The target is a bacterial DEAD box helicase DbpA/CsdA RNA-binding domain-containing protein, possibly just one domain of it.

Target sequence: MARLWMSVGEAHGVAPGDVVGCILGETGLPSGTVGVVDIRERHTFVDVAAESANAIITKLNRTTIRGQRLKVKFA

Starting minibinder: SSRVEEIARRAIEVARRAFGPFFADALRKHLAMMRGDREILEAAQGPRELMIRISKGDKEGYIREFKELVDEIKRVVN

Folding the sequences together gives this model.
């Protein structure tokens, strides 16, 4: 697993289902791709399959969650 | 089959109530790619485990309901 940092968190109304749904919905990857989701106040750490990390970063940097533009990078 | 597909739609609705429309839509799209009842059963196992992993302990009823629906699919397939 590789850990990713996302520029949204609890202050933006983000819940675990939003994070997971966004990743799986944008990438079409199986649910096992996503591991631990750690939502902090203004950012989120999420573990993803290491071989998928670059694809997830690319797709999610073009995405919004709860109307917020996402910035996603390796943690 | 139409029987398994109906059960799967009920499971997706449980997921929506537990974790919201984004999660449910991702699950629906994932299951819609499956080409048969066994594939649907296999594809539904991961989401159950994922729901447990991302829960903060306040979704136990929904997770149990989801598991019961997956078990119902399993009985139809077997």
């Amino acid at each position: 697993m590789a850990r990713l940092w996302m520029s949204v968190g609890e202050a933006h109304g983000v819940a675990p289902g939003d994070v997971v749904g966004c990743i799986l919905g944008e990438t079409g990857l199986p649910s096992g791709t996503v591991g631990v989701v750690d939502i902090r106040e203004r950012h989120t750490f999420v573990d993803v399959a290491a071989e998928s990390a670059n694809a997830i970063i690319t797709k999610l940097n073009r995405t919004t969650i709860r109307g917020q533009r996402l910035k996603v990078k390796f943690a | 089959s139409s029987r398994v597909e109906e059960i799967a739609r009920r499971a997706i609705e449980v997921a929506r109530r537990a974790f919201g429309p984004f999660f449910a839509d991702a699950l629906r799209k994932h299951l819609a790619m499956m080409r048969g009842d066994r594939e649907i059963l296999e594809a539904a196992q991961g989401p159950r485990e994922l729901m447990i992993r991302i829960s903060k302990g306040d979704k136990e009823g929904y997770i149990r309901e989801f598991k019961e629906l997956v078990d119902e699919i399993k009985r139809v397939v077997n």

All structures and binding changes below are computer predictions of each variant's interface, not measurements.

## Step 1: positions 26 and 54

Q: What does A26->H + I54->L do to the starting binder?

A: Computed binding goes down. Position 26 in the binder's helix 2 gains a bulky ring, while 54 in helix 3 changes only its branching. Neither design docks reliably, so contacts cannot explain the drop. The start remains the parent, the best design so far.

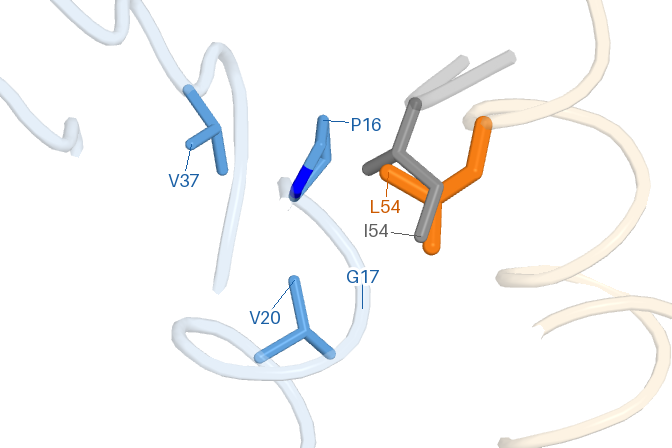
I54->L near target P16, V20 and V37, with the old side chain gray, the new one orange and the target's residues blue. The close-ups each come from a single predicted structure, whose polar contacts are dashed; the text counts only contacts that most of the models share.

## Step 2: positions 19 and 53

Q: How does the binder fare with F19->L + R53->V?

A: It is predicted to bind worse. Helix 1 loses an aromatic ring, and helix 3 trades a long, charged hydrogen-bond donor for a short hydrophobic group. Its placement on the target stays uncertain, and the parent stands.

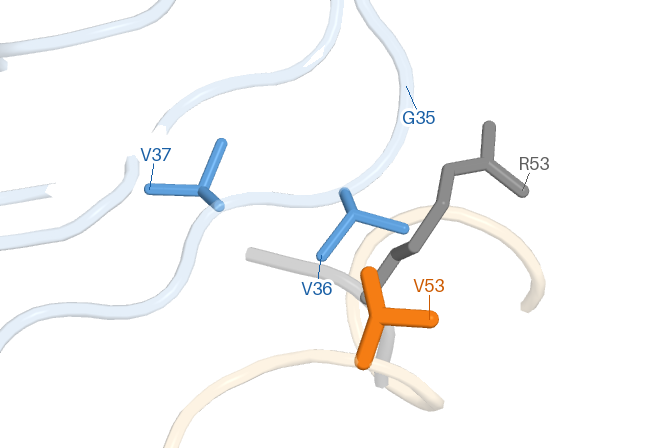
R53->V near target G35, V36 and V37, with the old binder laid onto the new pose.

## Step 3: positions 19, 22 and 50

Q: What follows from F19->R + F22->W + L50->N?

A: Predicted binding falls. Two hydrophobic side chains turn polar and the ring at 22 grows, but no dependable binding mode emerges to show which matters. The replacements are dropped.

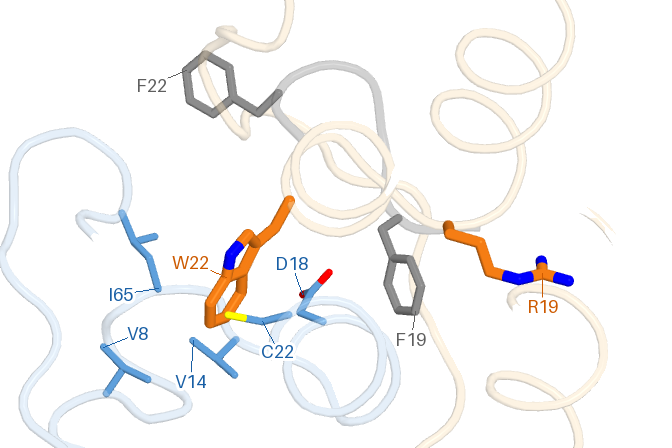
F22->W and F19->R near target V14, D18, C22 and I65, with the old binder overlaid on the new pose.

## Step 4: positions 22, 23 and 26

Q: What happens when helix 2 takes F22->L + F23->L + A26->G?

A: Computed binding goes down. All three side chains shrink, and glycine tends to loosen a helix, which may contribute. With the docking still unsettled, the parent is kept.

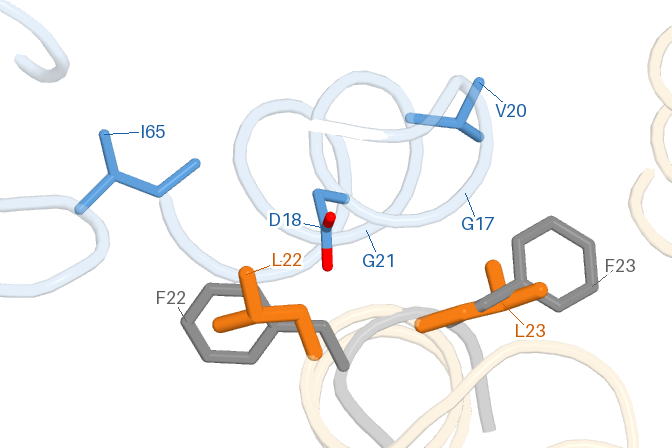
F23->L and F22->L beside target G17, D18, V20 and G21.

## Step 5: positions 22 and 53

Q: How do two tyrosines, F22->Y + R53->Y, compare with the parent?

A: The pair is predicted to bind worse and is set aside. Position 22 gains a hydroxyl, while 53 exchanges a flexible, charged chain for a rigid ring. Neither can be tied to a trustworthy contact.

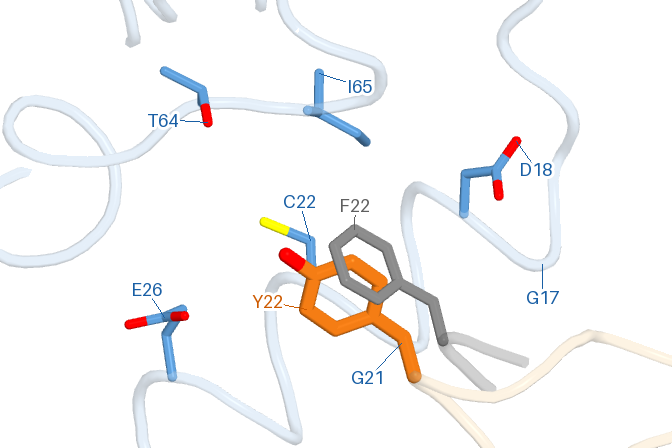
F22->Y near target D18, G21, C22 and I65.

## Step 6: positions 12, 22 and 47

Q: What is the effect of I12->T + F22->I + P47->D?

A: Modelled binding goes down. Threonine and isoleucine branch close to the backbone, which can restrict their fit in a helix, and aspartate adds a negative charge to helix 3. The binder still finds no clear seat, so the parent is unchanged.

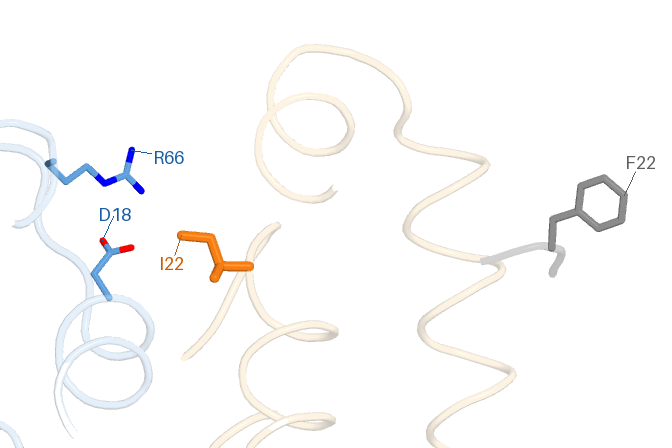
F22->I near target D18 and R66, with the old binder superimposed on the new pose.

## Step 7: positions 22, 23 and 50

Q: Where does F22->S + F23->L + L50->Y leave the design?

A: It is predicted to bind worse than the parent, which stays. Helix 2 gives up two aromatic rings and helix 3 gains one, but this shift of bulk yields no credible interface to interpret.

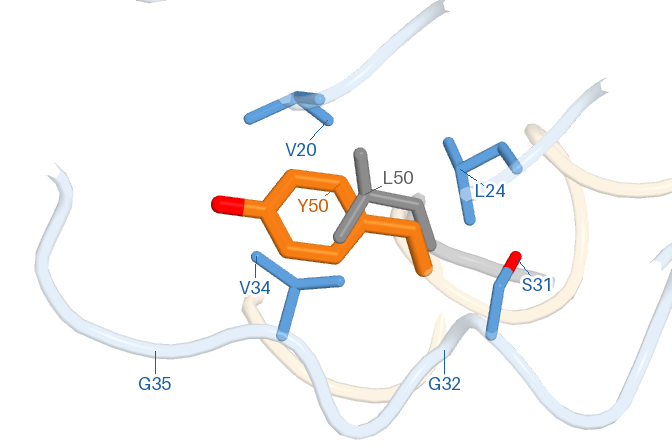
L50->Y near target V20, L24, S31 and V34, with the old binder laid onto the new pose.

## Step 8: positions 19, 23 and 46

Q: How does F19->Q + F23->T + G46->N turn out?

A: Computed binding drops, and the variant is discarded. All three new side chains are polar. Losing the phenylalanines may remove surface that could be buried, though the docking is too uncertain to confirm this.

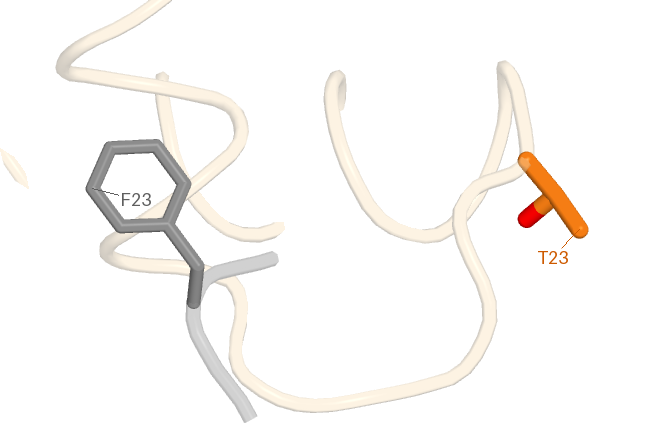
F23->T, with the old binder overlaid on the new pose and no target residue near enough to draw.

## Step 9: positions 23, 46 and 50

Q: What about F23->T + G46->S + L50->N?

A: Predicted binding goes down, leaving the parent in place. Small polar groups replace hydrophobic ones at 23 and 50, and 46 gains a side chain. Again, there are no reliable contacts to account for the result.

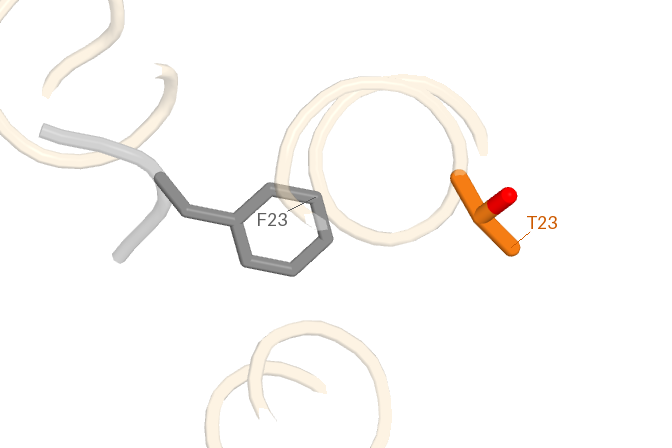
F23->T, with the old binder superimposed on the new pose and no target residue within drawing range.

## Step 10: positions 22 and 53

Q: What comes of F22->Y + R53->A?

A: This variant is predicted to bind worse and is not kept. It differs from step 5 only in having a small residue at 53, and it too lacks a settled position. The shared Y22 and the shared loss of arginine are both possible causes.

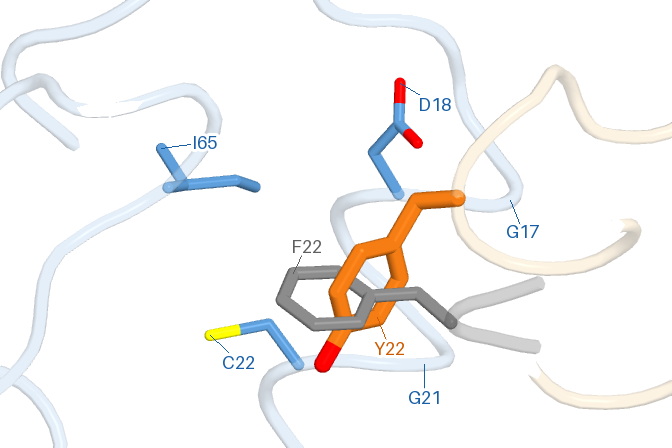
F22->Y beside target G17, D18, G21 and C22.

## Step 11: positions 46, 50 and 53

Q: How does helix 3 respond to G46->H + L50->H + R53->S?

A: Computed binding goes down. One face of the helix gains two polar rings and loses its arginine, without producing a convincing complex. The start is still the parent.

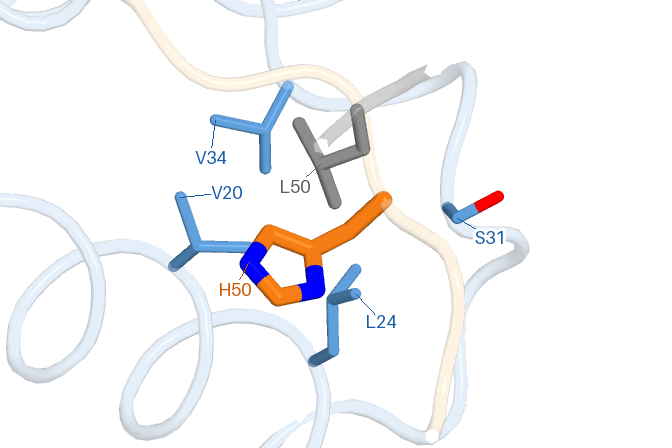
L50->H near target V20, L24, S31 and V34.

## Step 12: positions 3, 22 and 33

Q: What does R3->E + F22->M + M33->R do?

A: Computed binding goes up sharply, and this becomes the parent. The binder now docks in a well-defined way, with its M22 lying against D18, G21 and C22 of a target helix. Glycine leaves that helix's backbone exposed, and a flexible, unbranched methionine plausibly molds to such a shallow surface.

The binder's R33 only grazes target G28, and its E3 makes no lasting contact. M22 is thus the most visible candidate, but the gain belongs to all three replacements together.

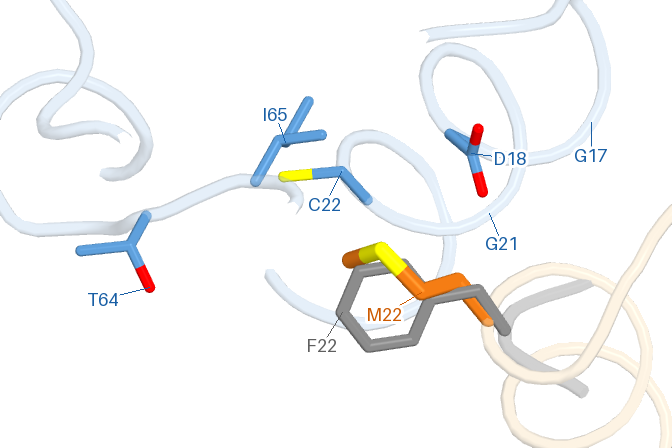
F22->M beside target G17, D18, G21 and C22.

## Step 13: positions 19, 23 and 50

Q: How does the new parent take F19->L + F23->W + L50->V?

A: The variant is predicted to bind far worse, and its docking becomes uncertain. In the parent, F19 only brushes target G17 and D18, whereas F23 rests on target G17 and V20, and L50 on target V20 and S31. Enlarging one of V20's partners while shortening another may spoil their shared fit. The parent is kept.

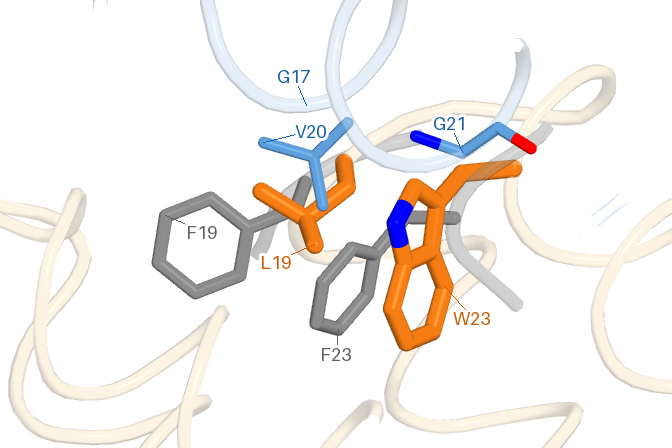
F23->W and F19->L near target G17, V20 and G21.

## Step 14: positions 30 and 47

Q: What is the result of H30->Q + P47->W?

A: Computed binding goes up by a large margin, and both replacements pass into the parent. The binder's H30 has no stable contact, but Q30 hydrogen-bonds to the backbone of L29 in a target loop. Glutamine's flexible amide suits a backbone group left available outside a helix.

Binder W47 merely skims target S31, as the proline does, so its contacts explain little. Removing proline could also affect helix 3 itself, and neither replacement can be credited alone.

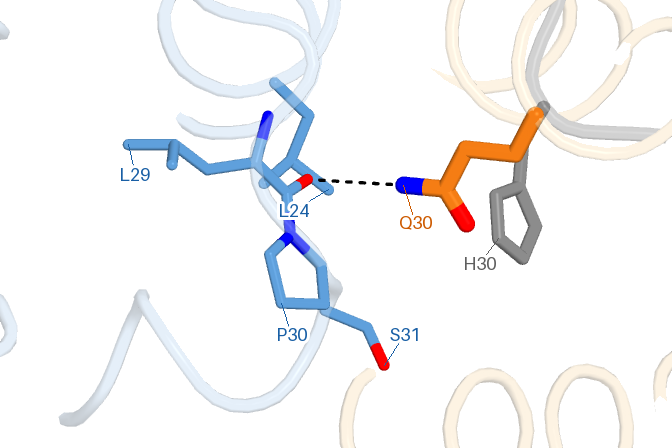
H30->Q near target L24, L29, P30 and S31.

## Step 15: positions 29, 30 and 53

Q: What changes with K29->G + Q30->A + R53->K?

A: Computed binding holds about level, so the parent stays. Binder position 29 loses a light touch on target G25, and A30 cannot make the hydrogen bond to target L29. The parent's R53 bonds to the backbone of target S31 and V34 and lies against G35. Lysine keeps the V34 bond and the G35 packing.

This suggests that the bonds from Q30 to L29 and from R53 to S31 are dispensable here. It also cautions against attributing step 14 to Q30's hydrogen bond.

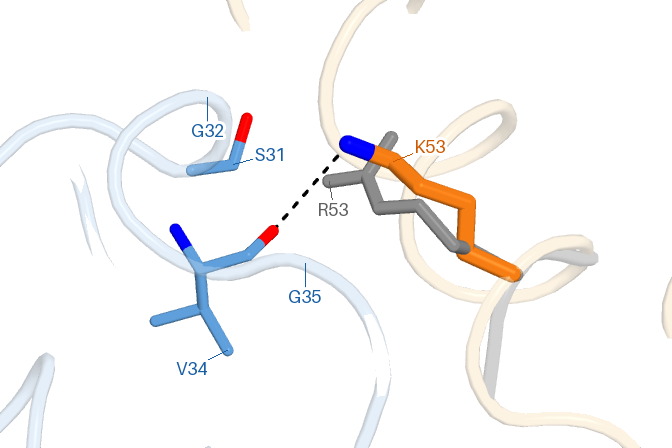
R53->K beside target S31, G32, V34 and G35.

## Step 16: positions 22 and 23

Q: How does M22->Q + F23->W perform?

A: It is predicted to bind far worse and is dropped. Binder Q22 still meets target G21 but loses methionine's packing on D18 and C22, perhaps because a polar amide is costly to bury there. W23 keeps phenylalanine's contacts with target G17 and V20, although its extra bulk may shift the binder.

Elsewhere, binder F19 settles onto target G17, and W47 onto target L24 and S31. Added contacts do not guarantee a better predicted interface.

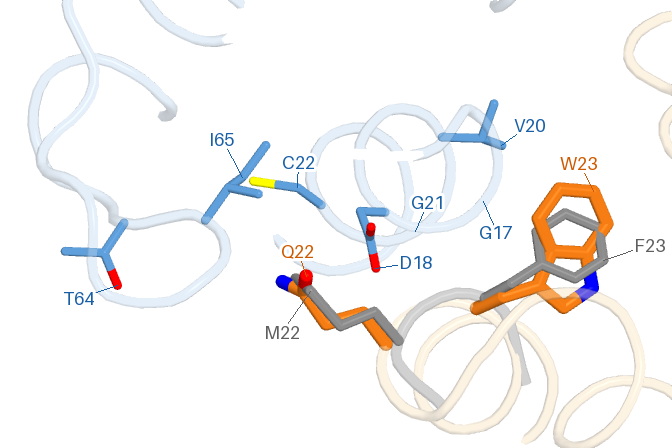
M22->Q and F23->W near target G17, D18, V20, G21 and C22.

## Step 17: positions 19, 22 and 53

Q: What follows from F19->N + M22->H + R53->M?

A: Computed binding goes down steeply, and the parent stands. Binder N19 only grazes target G17, while H22 keeps target D18 but loses G21 and C22. M53 still covers target G35, yet cannot donate arginine's hydrogen bonds to S31 and V34. The backbone bond from binder G46 to target S31 also disappears.

Set beside the lysine of step 15, this suggests that 53 needs a donor as well as length, though the change at 22 could explain much of the loss.

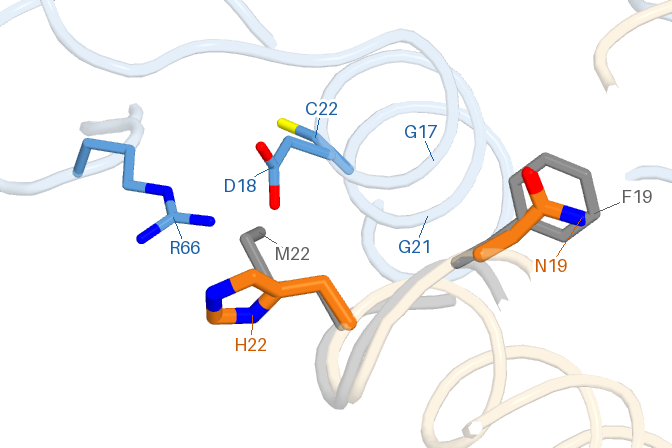
M22->H and F19->N near target G17, D18, G21 and C22.

## Step 18: positions 33 and 54

Q: What is the effect of R33->Y + I54->A?

A: The design is predicted to bind worse and is not carried forward. The parent's R33 hydrogen-bonds to the backbone of target G28, whereas tyrosine finds no steady partner. Binder I54 sits against target P16 and V20, which the short alanine scarcely reaches. Either loss could account for the drop, and new packing of binder F19 on target G17 does not make up for it.

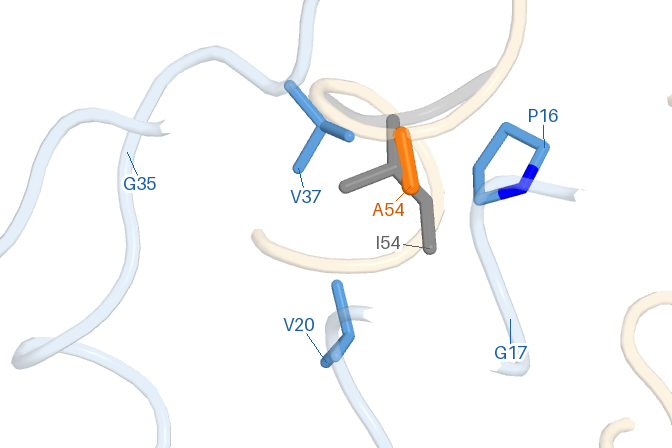
I54->A near target P16, V20 and V37.

## Step 19: positions 23 and 50

Q: How does the binder fare with F23->G + L50->I?

A: Computed binding plunges, and the binder no longer has a well-defined place on the target. Glycine removes the ring that covers target G17 and V20 and may destabilize helix 2. Isoleucine matches leucine's size but branches earlier, which could disturb the fit against target V20 and S31. Their effects cannot be separated, and the parent is retained.

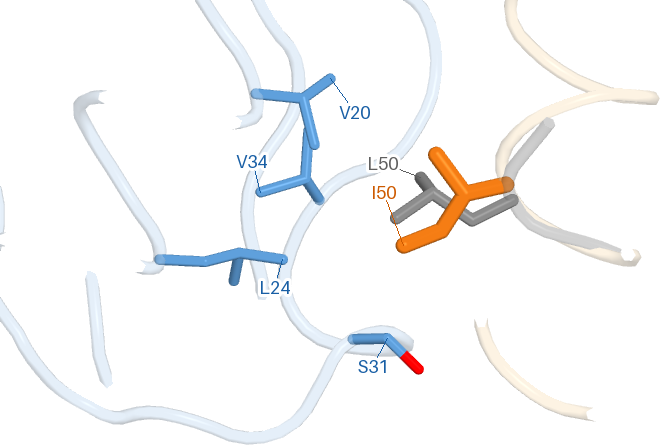
L50->I near target V20, L24, S31 and V34.

## What the predictions favor

The best design comes from step 14. It carries R3->E + F22->M + H30->Q + M33->R + P47->W and is predicted to bind far better than the start, with a well-defined interface.

Final sequence: SSEVEEIARRAIEVARRAFGPMFADALRKQLARMRGDREILEAAQGWRELMIRISKGDKEGYIREFKELVDEIKRVVN

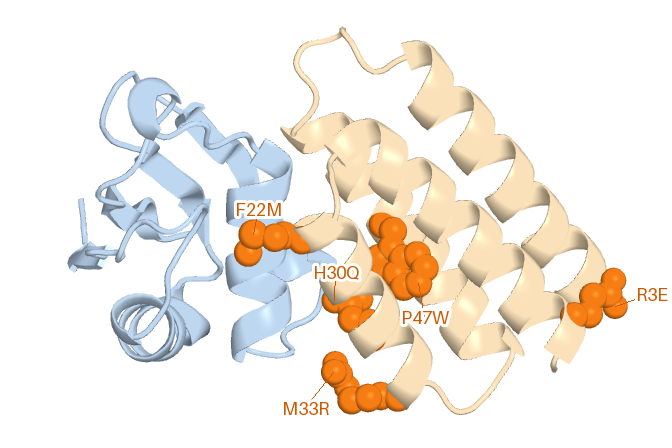
The final complex, with the target pale blue, the binder pale orange and side chains that differ from the start as orange spheres.

The predictions favor close hydrophobic packing along the target's glycine-rich helix, supplied by binder helices 2 and 3. Flexible M22 covers target D18, G21 and C22, and small A26 fits against target G21 and L24. Binder F23, L50 and I54 surround target V20, also reaching G17, S31 and P16, respectively.

Beside this patch, they favor hydrogen bonds to the target's backbone. Binder position 53 appears to need a long donor, arginine or lysine, that reaches target V34 and lies over G35. Binder R33 bonds to target G28, and the backbone of binder G46 to target S31. The bond from Q30 to target L29 seems optional, and the contributions of E3 and W47 remain unclear.

The changes to avoid are polar residues at 22, larger or smaller replacements for F23, valine or isoleucine at 50, a shortened 54, and loss of the long donors at 33 and 53. Each is seen only alongside other replacements, so these cautions are inferences from combined changes.